A glycine in a short loop between two helices marked the site on this target, a tetratricopeptide repeat protein from Streptomyces. Having no side chain, it left its backbone open to the binder, an antibody Fv. All structures and binding outcomes here were computed, not measured.

Target sequence: MLSRHNLASALARQGEHAEAARLLQQALDDHARVLGVTHPHTLASRDSLGLALDAMGEHAEAVRLHRQTLDDRIRVLGSNHPATSTSRHILASALARMGEREEAVRLATTDPR

Starting Fv: VH: QVQLQESGPGLVAPSQSLSITCTVSGFSLTSYNVNWVRQPPGKGLEWLGMILSNGNTNYNSALKSRLSISKDNSKSQVFLKMNSLHTDDTARYYCARGFRGAMNYWGQGTTVTVSS VL: DIVLTQSPASLSASVGETVTITCRASGNINEMVAWYQQKQGKSPQLLVYYADRLADGVPSRFSGSGSGTQYSLKINSLQPDDFGSYYCQHRSRTFTFGGGTKLEIK

A model of the two together, with the target as the first chain:
């Protein structure tokens, strides 16, 4: 699990985002099965998968995963937790790359204050 | 609902250029990559190239010198152009949406016959 | 460039049988493999991606497997609707297809 994540990071640095996404999908599946869907390592794998999909041009798929991770972190950690704030930033950045600037702003204004 | 539809010339003379339009609906061209694939009669599938969500392109190396892929995001259209046609370019031409290193939605394809 | 060699080129089988189609790569393709079904006169349909993940809506009697240079698509309990051509596909920065396998009813 950890070495698969390290290999995916190395592949991403080489521009091999499609292969990185495959490894990260496998890591996500393994973490979800062994540790649970909302475990911190499972959520970290989903974050990394979303970033790889975004880098290879699959922005809508990346946004879908980042919404799921944000929702999960809100439920588990609360809206004010630093990891939840990181998830909002990642999602807003993915929406901006997709050209959904108004939705990125709306997301920031609909989150708990 | 995701949909792709190709529109092309049908019949083209050798040495001329081919232009095919792929019109998409149910997804944005800024959020997904689109591939072009062809299939000669009775033969297998051949990948031609791809245009990424950001507008960058990758081509089949054997055909790269004759191919150009472009798009108009606002019209939801992807364009394939192929120069210097041969009769071997007779095929059904498909556009297909990229998904996880594969292609999960395909148009019905359009047949192009290159005949002298 | 990676070359994908499918075998067999054609196959006859009866409804209810289990069939296996293979795809051999000229080099390690790291499970970046998809499988497609194409019925005559129709567009290809995605069955499997990442070597072993079923696409949405694909029946569980289809399964993909393999690693390195050798990959397989297995169809358990063959149904009348399964006849047609099957293609493997690899992706790196570019895409390549195998030559296809035609599955015919016996």
């Amino acid at each position: 699990m950890l070495s698969r994540h390290n290999l995916a990071s190395a592949l991403a640095r080489q521009g091999e985002h499609a292969e990185a996404a495959r490894l990260l999908q496998q890591a996500l599946d393994d973490h979800a099965r062994v540790l649970g869907v909302t475990h911190p390592h499972t959520l970290a794998s989903r974050d990394s998968l979303g970033l790889a999909l975004d880098a290879m041009g699959e922005h809508a798929e990346a946004v879908r995963l980042h919404r799921q991770t944000l929702d999960d972190r809100i439920r588990v950690l609360g809206s004010n937790h630093p990891a939840t704030s990181t998830s909002r930033h990642i999602l807003a950045s993915a929406l901006a790359r997709m050209g959904e600037r108004e939705e990125a702003v709306r997301l920031a204004t609909t989150d708990p204050r | 609902q995701v949909q792709l539809q190709e529109s092309g010339p049908g019949l083209v003379a050798p040495s001329q250029s081919l232009s095919i339009t792929c019109t998409v609906s149910g997804f944005s061209l800024t959020s997904y990559n689109v591939n072009w694939v062809r299939q000669p009669p009775g033969k297998g599938l051949e990948w031609l190239g791809m245009i990424l969500s950001n507008g960058n392109t990758n081509y089949n190396s054997a055909l790269k010198s004759r191919l150009s892929i472009s798009k108009d995001n606002s019209k939801s259209q992807v364009f394939l152009k192929m120069n210097s046609l041969h009769t071997d370019d007779t095929a059904r031409y498909y556009c297909a949406r990229g998904f996880r290193g594969a292609m999960n939605y395909w148009g019905q394809g359009t047949t192009v016959t290159v005949s002298s | 460039d990676i070359v994908l060699t499918q075998s067999p080129a054609s196959l006859s089988a009866s409804v209810g049988e289990t069939v296996t189609i293979t795809c051999r790569a000229s080099g390690n393709i790291n499970e970046m493999v998809a499988w497609y079904q194409q019925k005559q006169g129709k567009s290809p349909q995605l069955l499997v991606y990442y070597a072993d993940r079923l696409a949405d809506g694909v029946p569980s009697r289809f399964s993909g497997s393999g690693s390195g240079t050798q990959y397989s698509l297995k169809i358990n309990s063959l149904q009348p609707d399964d006849f047609g051509s099957y293609y493997c596909q690899h992706r790196s920065r570019t895409f390549t297809f195998g030559g296809g396998t035609k599955l015919e009813i016996k």

Numbering is sequential along each chain, and residues without a VH or VL label belong to the target. At the start, VH surrounded that glycine, Gly57, and its neighbours through Glu61, while VL lay along the helix carrying Glu19, Arg22, Gln25 and Asp29.

## VL 31 and 93

Swapping VL glutamate 31 to aspartate and VL arginine 93 to tyrosine gave a far weaker predicted binder. In the parent, VL Glu31 formed a salt bridge with Arg22, while VL Arg93 paired with Glu16 and hydrogen-bonded to the Gln14 backbone. The variant could not be placed reliably on the target. Shortening one charged side chain and removing the other may have undone both pairs.

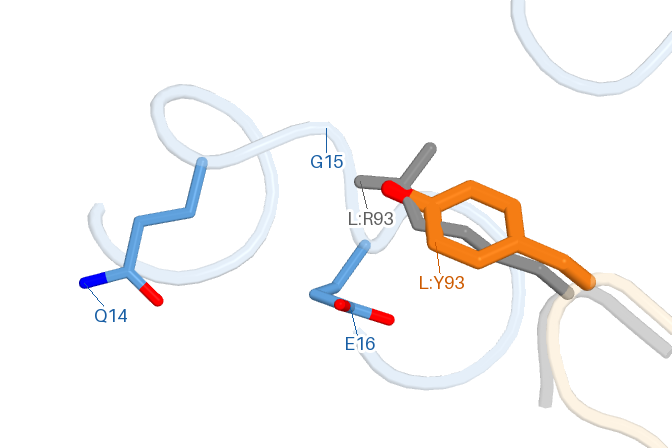
VL arginine 93 to tyrosine, with the old side chain gray, the new one orange, and target Gln14, Gly15 and Glu16 blue. These views use one predicted model apiece and draw its polar contacts as dashes; only those that persist from model to model count as bonds in the text.

## VH 100 and 101

Next came VH arginine 100 to tyrosine with VH glycine 101 to alanine. The pair badly hurt predicted binding. VH Arg100 had reached Gln25, Leu53, Glu58 and Glu61, whereas VH Gly101 only grazed the target. No trustworthy structure emerged, but losing the positive charge that paired with Glu61 was a plausible cause.

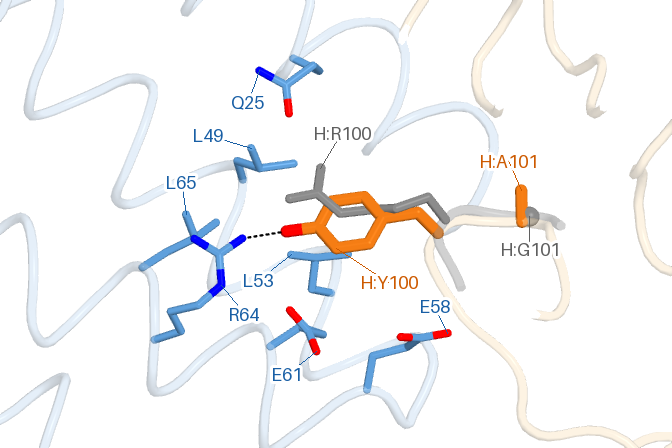
VH arginine 100 to tyrosine and glycine 101 to alanine, with target residues including Gln25, Leu53, Glu58 and Glu61.

## VH 99 and VL 30

For VH phenylalanine 99 to leucine with VL asparagine 30 to lysine, the takeaway was improved predicted binding. VH Leu99 rested against Glu61 as the ring had. VL Lys30 replaced a hydrogen bond to Glu19 with a salt bridge, a sensible charge match, though either mutation could have contributed. Both were carried forward.

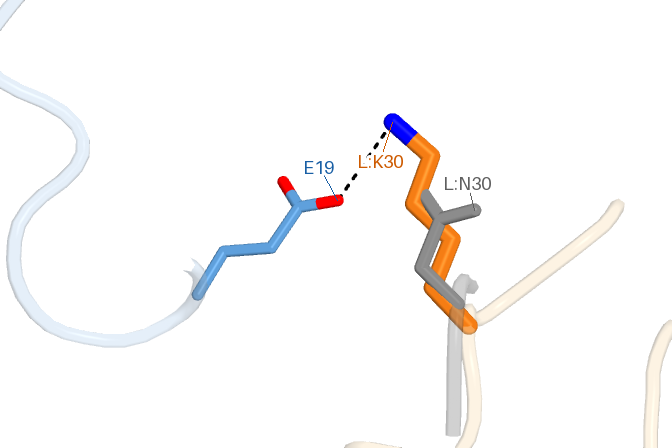
VL asparagine 30 to lysine beside target Glu19.

## VH 31

With VH serine 31 to glycine, the modelled hold on the target tightened. This CDR-H1 residue gave up packing against Ala60 and Met98, kept its main-chain hydrogen bond to His59 and added one to Ala60. VH Thr30 settled against Met98, although VH Ser53 lost its bond to His59. Removing the side chain probably let the two backbones fit more closely. This variant became the parent.

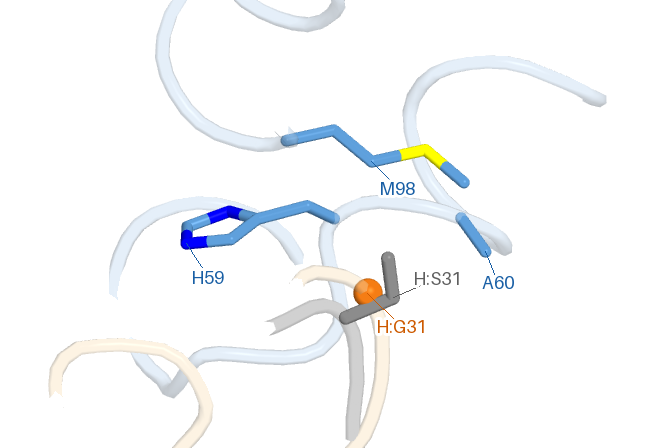
VH serine 31 to glycine, with target His59, Ala60 and Met98.

## VH 53 and 101

The variant bearing VH serine 53 to threonine and VH glycine 101 to lysine was predicted to stick far worse than the parent. VH Thr53 lay against His59, abandoning serine's hydrogen bond to the Gly57 backbone, and VH Lys101 met Ala18 and Met56. Hydrogen bonds from VH Gly31 to His59 and VH Asn33 to Met56 also disappeared, suggesting that added bulk at either position disturbed the fit around the loop.

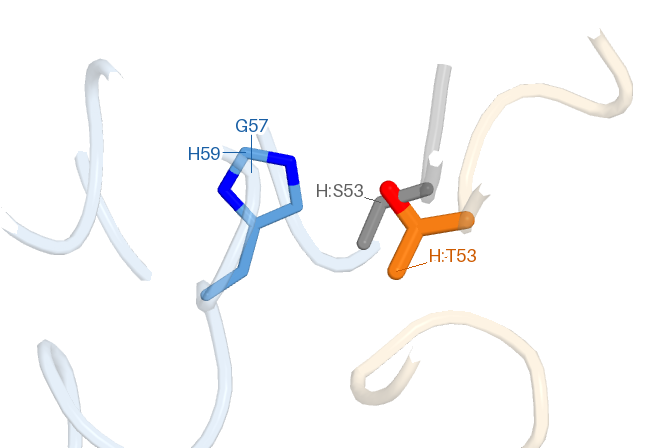
VH serine 53 to threonine, with target Gly57 and His59.

## VL 53

Changing VL arginine 53 to histidine left predicted binding about level with the parent's. This CDR-L2 position still leaned on Gln25, and a hydrogen bond replaced its salt bridge to Asp29. A full charge seemed dispensable here, but the parent was retained.

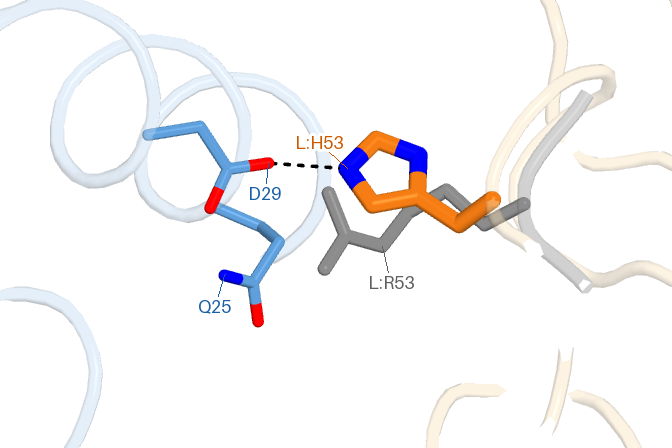
VL arginine 53 to histidine, with target Gln25 and Asp29.

## VH 101

Then there was VH glycine 101 to histidine, which made little difference to computed binding. Glycine had brushed Met56 and Glu58, and histidine found no lasting partner. VH Leu99 left Glu61 and VL Arg91 left Ala18, perhaps offset by less repulsion between VH Arg100 and target Arg64. The mutation was not kept.

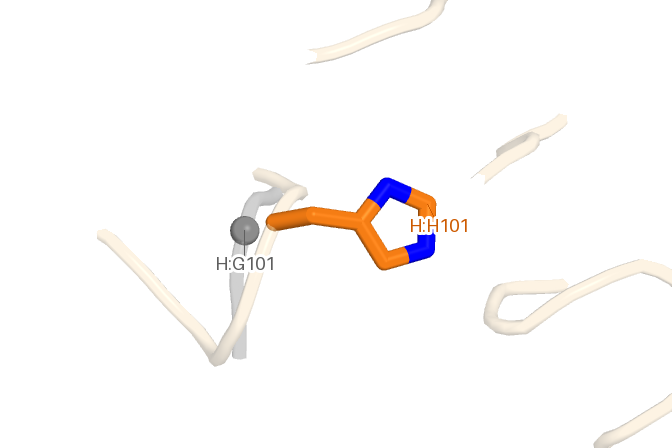
VH glycine 101 to histidine, with no target residue near enough to draw.

## VL 30 and 53: glutamine and histidine

The upshot of VL lysine 30 to glutamine with VL arginine 53 to histidine was that predicted binding deteriorated. VL Gln30 still touched Glu19 but could not form the salt bridge, and VL His53 again hydrogen-bonded to Asp29. Since that histidine alone had been neutral, the lost lysine charge was the likely cause.

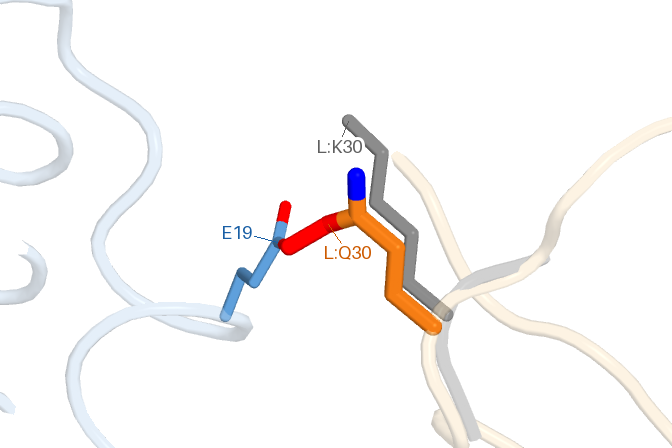
VL lysine 30 to glutamine beside target Glu19.

## VL 30 and 53: tyrosine and lysine

With VL lysine 30 to tyrosine and VL arginine 53 to lysine, the predicted grip loosened. VL Lys53 preserved the Asp29 salt bridge. VL Tyr30 spread over Leu7, Leu11 and Glu19, losing the ion pair with Glu19 and its backbone hydrogen bond to Arg22. The extra packing apparently could not compensate, even with new contacts elsewhere, including a salt bridge from VL Asp52 to Arg22.

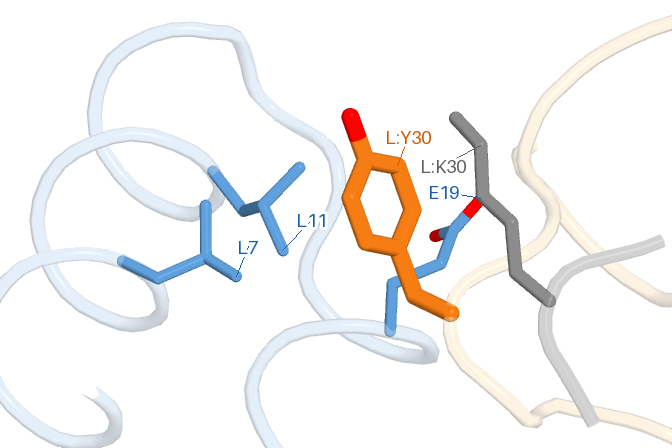
VL lysine 30 to tyrosine, with target Leu7, Leu11 and Glu19.

## VH 101 and VL 50

The Fv carrying VH glycine 101 to isoleucine and VL tyrosine 50 to tryptophan was predicted to stick better than the parent. The larger ring of VL Trp50 covered Ala21 as well as Arg22 and Gln25, while VH Ile101 only skimmed Ala18. VH Tyr32 gained packing and a hydrogen bond with Glu61, and VH Arg100 gained a salt bridge to Glu58. These gains seemingly outweighed the loss of VH Leu99's packing and of hydrogen bonds from VH Arg100 to Gln25 and VL Lys30 to Arg22. Both mutations entered the parent, their separate shares unknown.

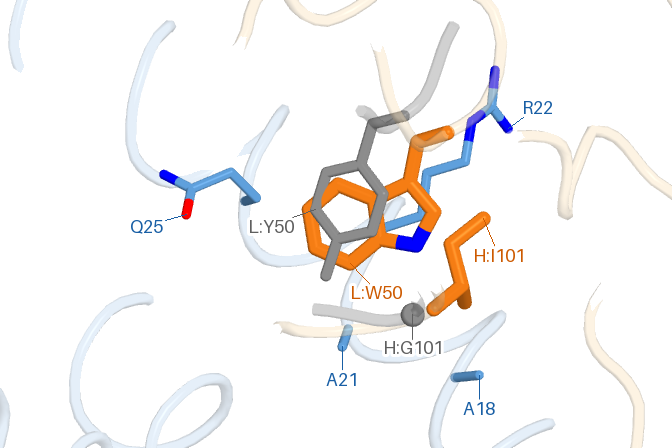
VL tyrosine 50 to tryptophan and VH glycine 101 to isoleucine, with target Ala18, Ala21, Arg22 and Gln25.

## VH 32 and 101

Switching VH tyrosine 32 to leucine and VH isoleucine 101 to tyrosine produced a weaker modelled binder. VH Leu32 touched Glu58 and Ala60 but had no hydroxyl to offer Glu61. VH Tyr101 reached Ala18 and Met56, VH Leu99 returned to Glu61, and VL Met32 came off Glu19. Either the missing hydrogen bond or the bulkier VH 101 could have been responsible.

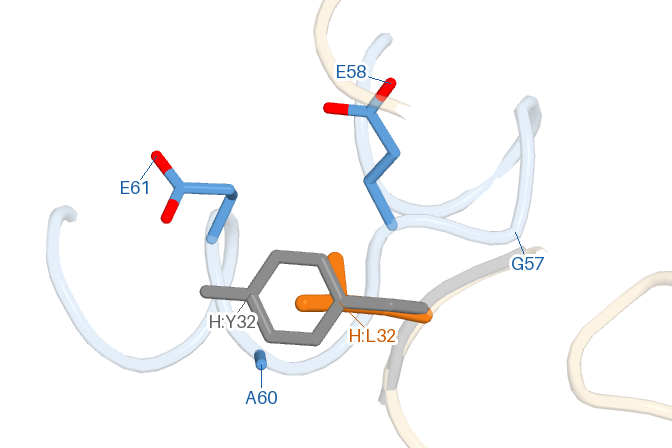
VH tyrosine 32 to leucine, with target Gly57, Glu58, Ala60 and Glu61.

## VH 53

Consider VH serine 53 to asparagine. It hurt predicted binding. Asparagine stayed against Gly57 but lost the hydrogen bond to its backbone, as threonine had. Serine's small size probably let its hydroxyl sit where the loop could use it.

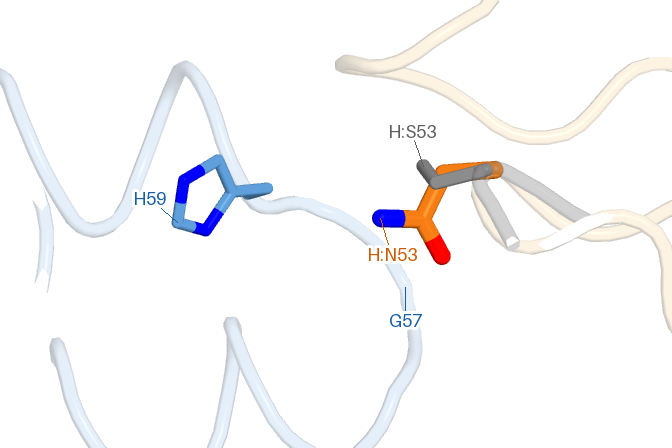
VH serine 53 to asparagine, with target Gly57 and His59.

## VH 100

The result for VH arginine 100 to threonine was a decline in computed binding. Only the main-chain hydrogen bond to Glu58 survived. The salt bridges to Glu58 and Glu61 and the packing against Leu53 vanished, and VH Tyr32 also let go of Glu61. This acidic patch appeared to need both arginine's reach and its charge.

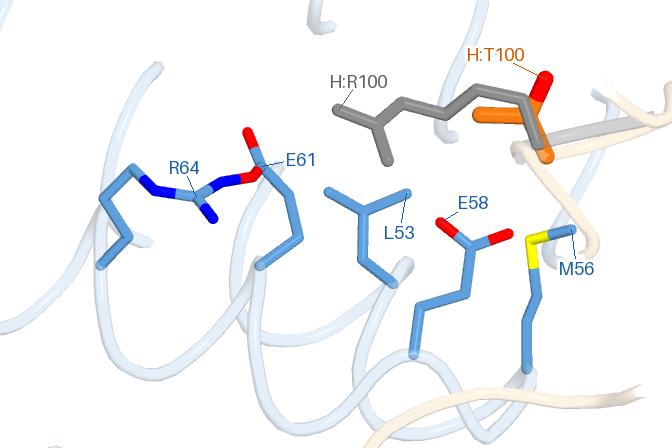
VH arginine 100 to threonine, with target Leu53, Met56, Glu58, Glu61 and Arg64.

## VH 31 and VL 50

With VH glycine 31 to serine and VL tryptophan 50 to tyrosine, both reversions, the modelled hold slackened. Serine regained its old packing but lost the backbone bond to Ala60, and tyrosine no longer covered Ala21. VH Arg100 recovered its bond to Gln25 while losing both salt bridges. VH Ile101 was still present, so it apparently could not secure those bridges alone.

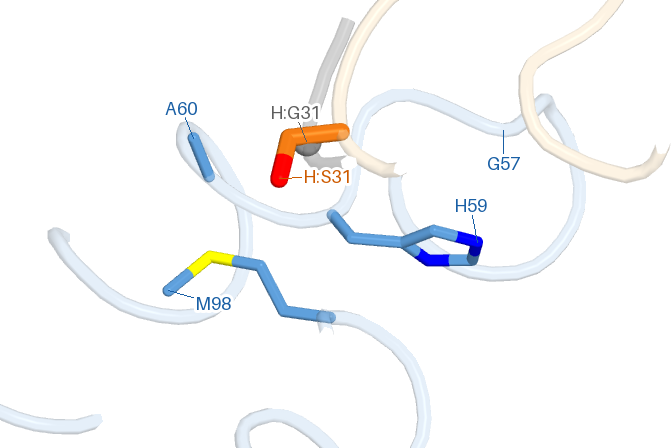
VH glycine 31 to serine, with target Gly57, His59, Ala60 and Met98.

## VH 31 and VL 30

The variant bearing VH glycine 31 to serine and VL lysine 30 to tyrosine was predicted to stick far worse than the parent. The backbone bond to Ala60 went again, and VL Tyr30 hardly reached Glu19, where lysine had made a salt bridge. VH Tyr32 lost its packing against Glu61, as did VL Met32 against Arg22. Weakening both chains' contacts together may explain the size of the drop.

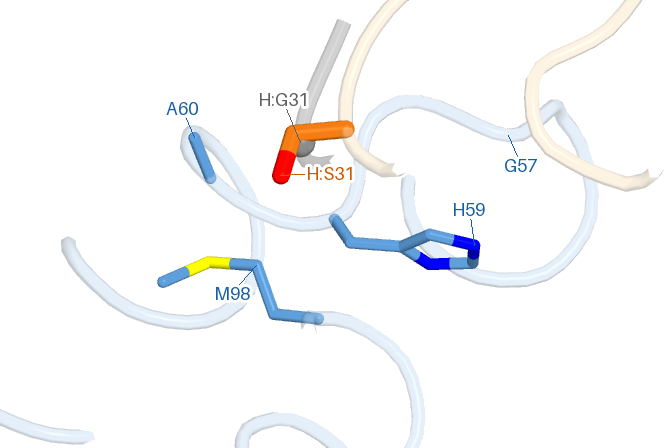
VH glycine 31 to serine near target Gly57, His59, Ala60 and Met98.

## What the target favored

The best design was the parent that combined VH Gly31, VH Leu99, VH Ile101, VL Lys30 and VL Trp50. It was predicted to bind far better than the starting Fv, with a confidently modelled interface.

Its sequence: VH: QVQLQESGPGLVAPSQSLSITCTVSGFSLTGYNVNWVRQPPGKGLEWLGMILSNGNTNYNSALKSRLSISKDNSKSQVFLKMNSLHTDDTARYYCARGLRIAMNYWGQGTTVTVSS VL: DIVLTQSPASLSASVGETVTITCRASGNIKEMVAWYQQKQGKSPQLLVYWADRLADGVPSRFSGSGSGTQYSLKINSLQPDDFGSYYCQHRSRTFTFGGGTKLEIK

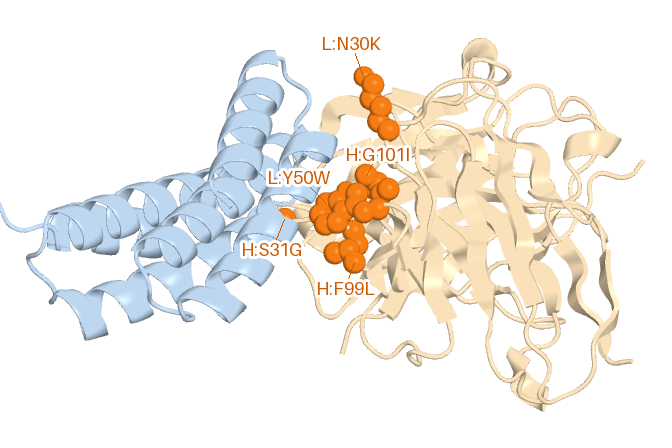
The whole final complex, with the target pale blue, the binder pale orange and side chains that differ from the start as orange spheres.

Around the Gly57 loop, the predictions favored small residues bonding to target backbone: glycine at VH 31 and serine at VH 53, alongside the unvaried VH Thr30 and VH Asn33. For Glu58 and Glu61 they favored a long, positive arginine at VH 100, probably helped by the hydroxyl of VH Tyr32.

Along the helix, they favored lysine at VL 30 opposite Glu19 and, on evidence from paired mutations only, a broad aromatic at VL 50 and glutamate at VL 31 facing Arg22. VL 53 tolerated histidine, and VH 101 accommodated histidine or isoleucine with little direct contact. The changes they disfavored were larger side chains at VH 31 or VH 53 and loss of positive charge at VH 100 or VL 30.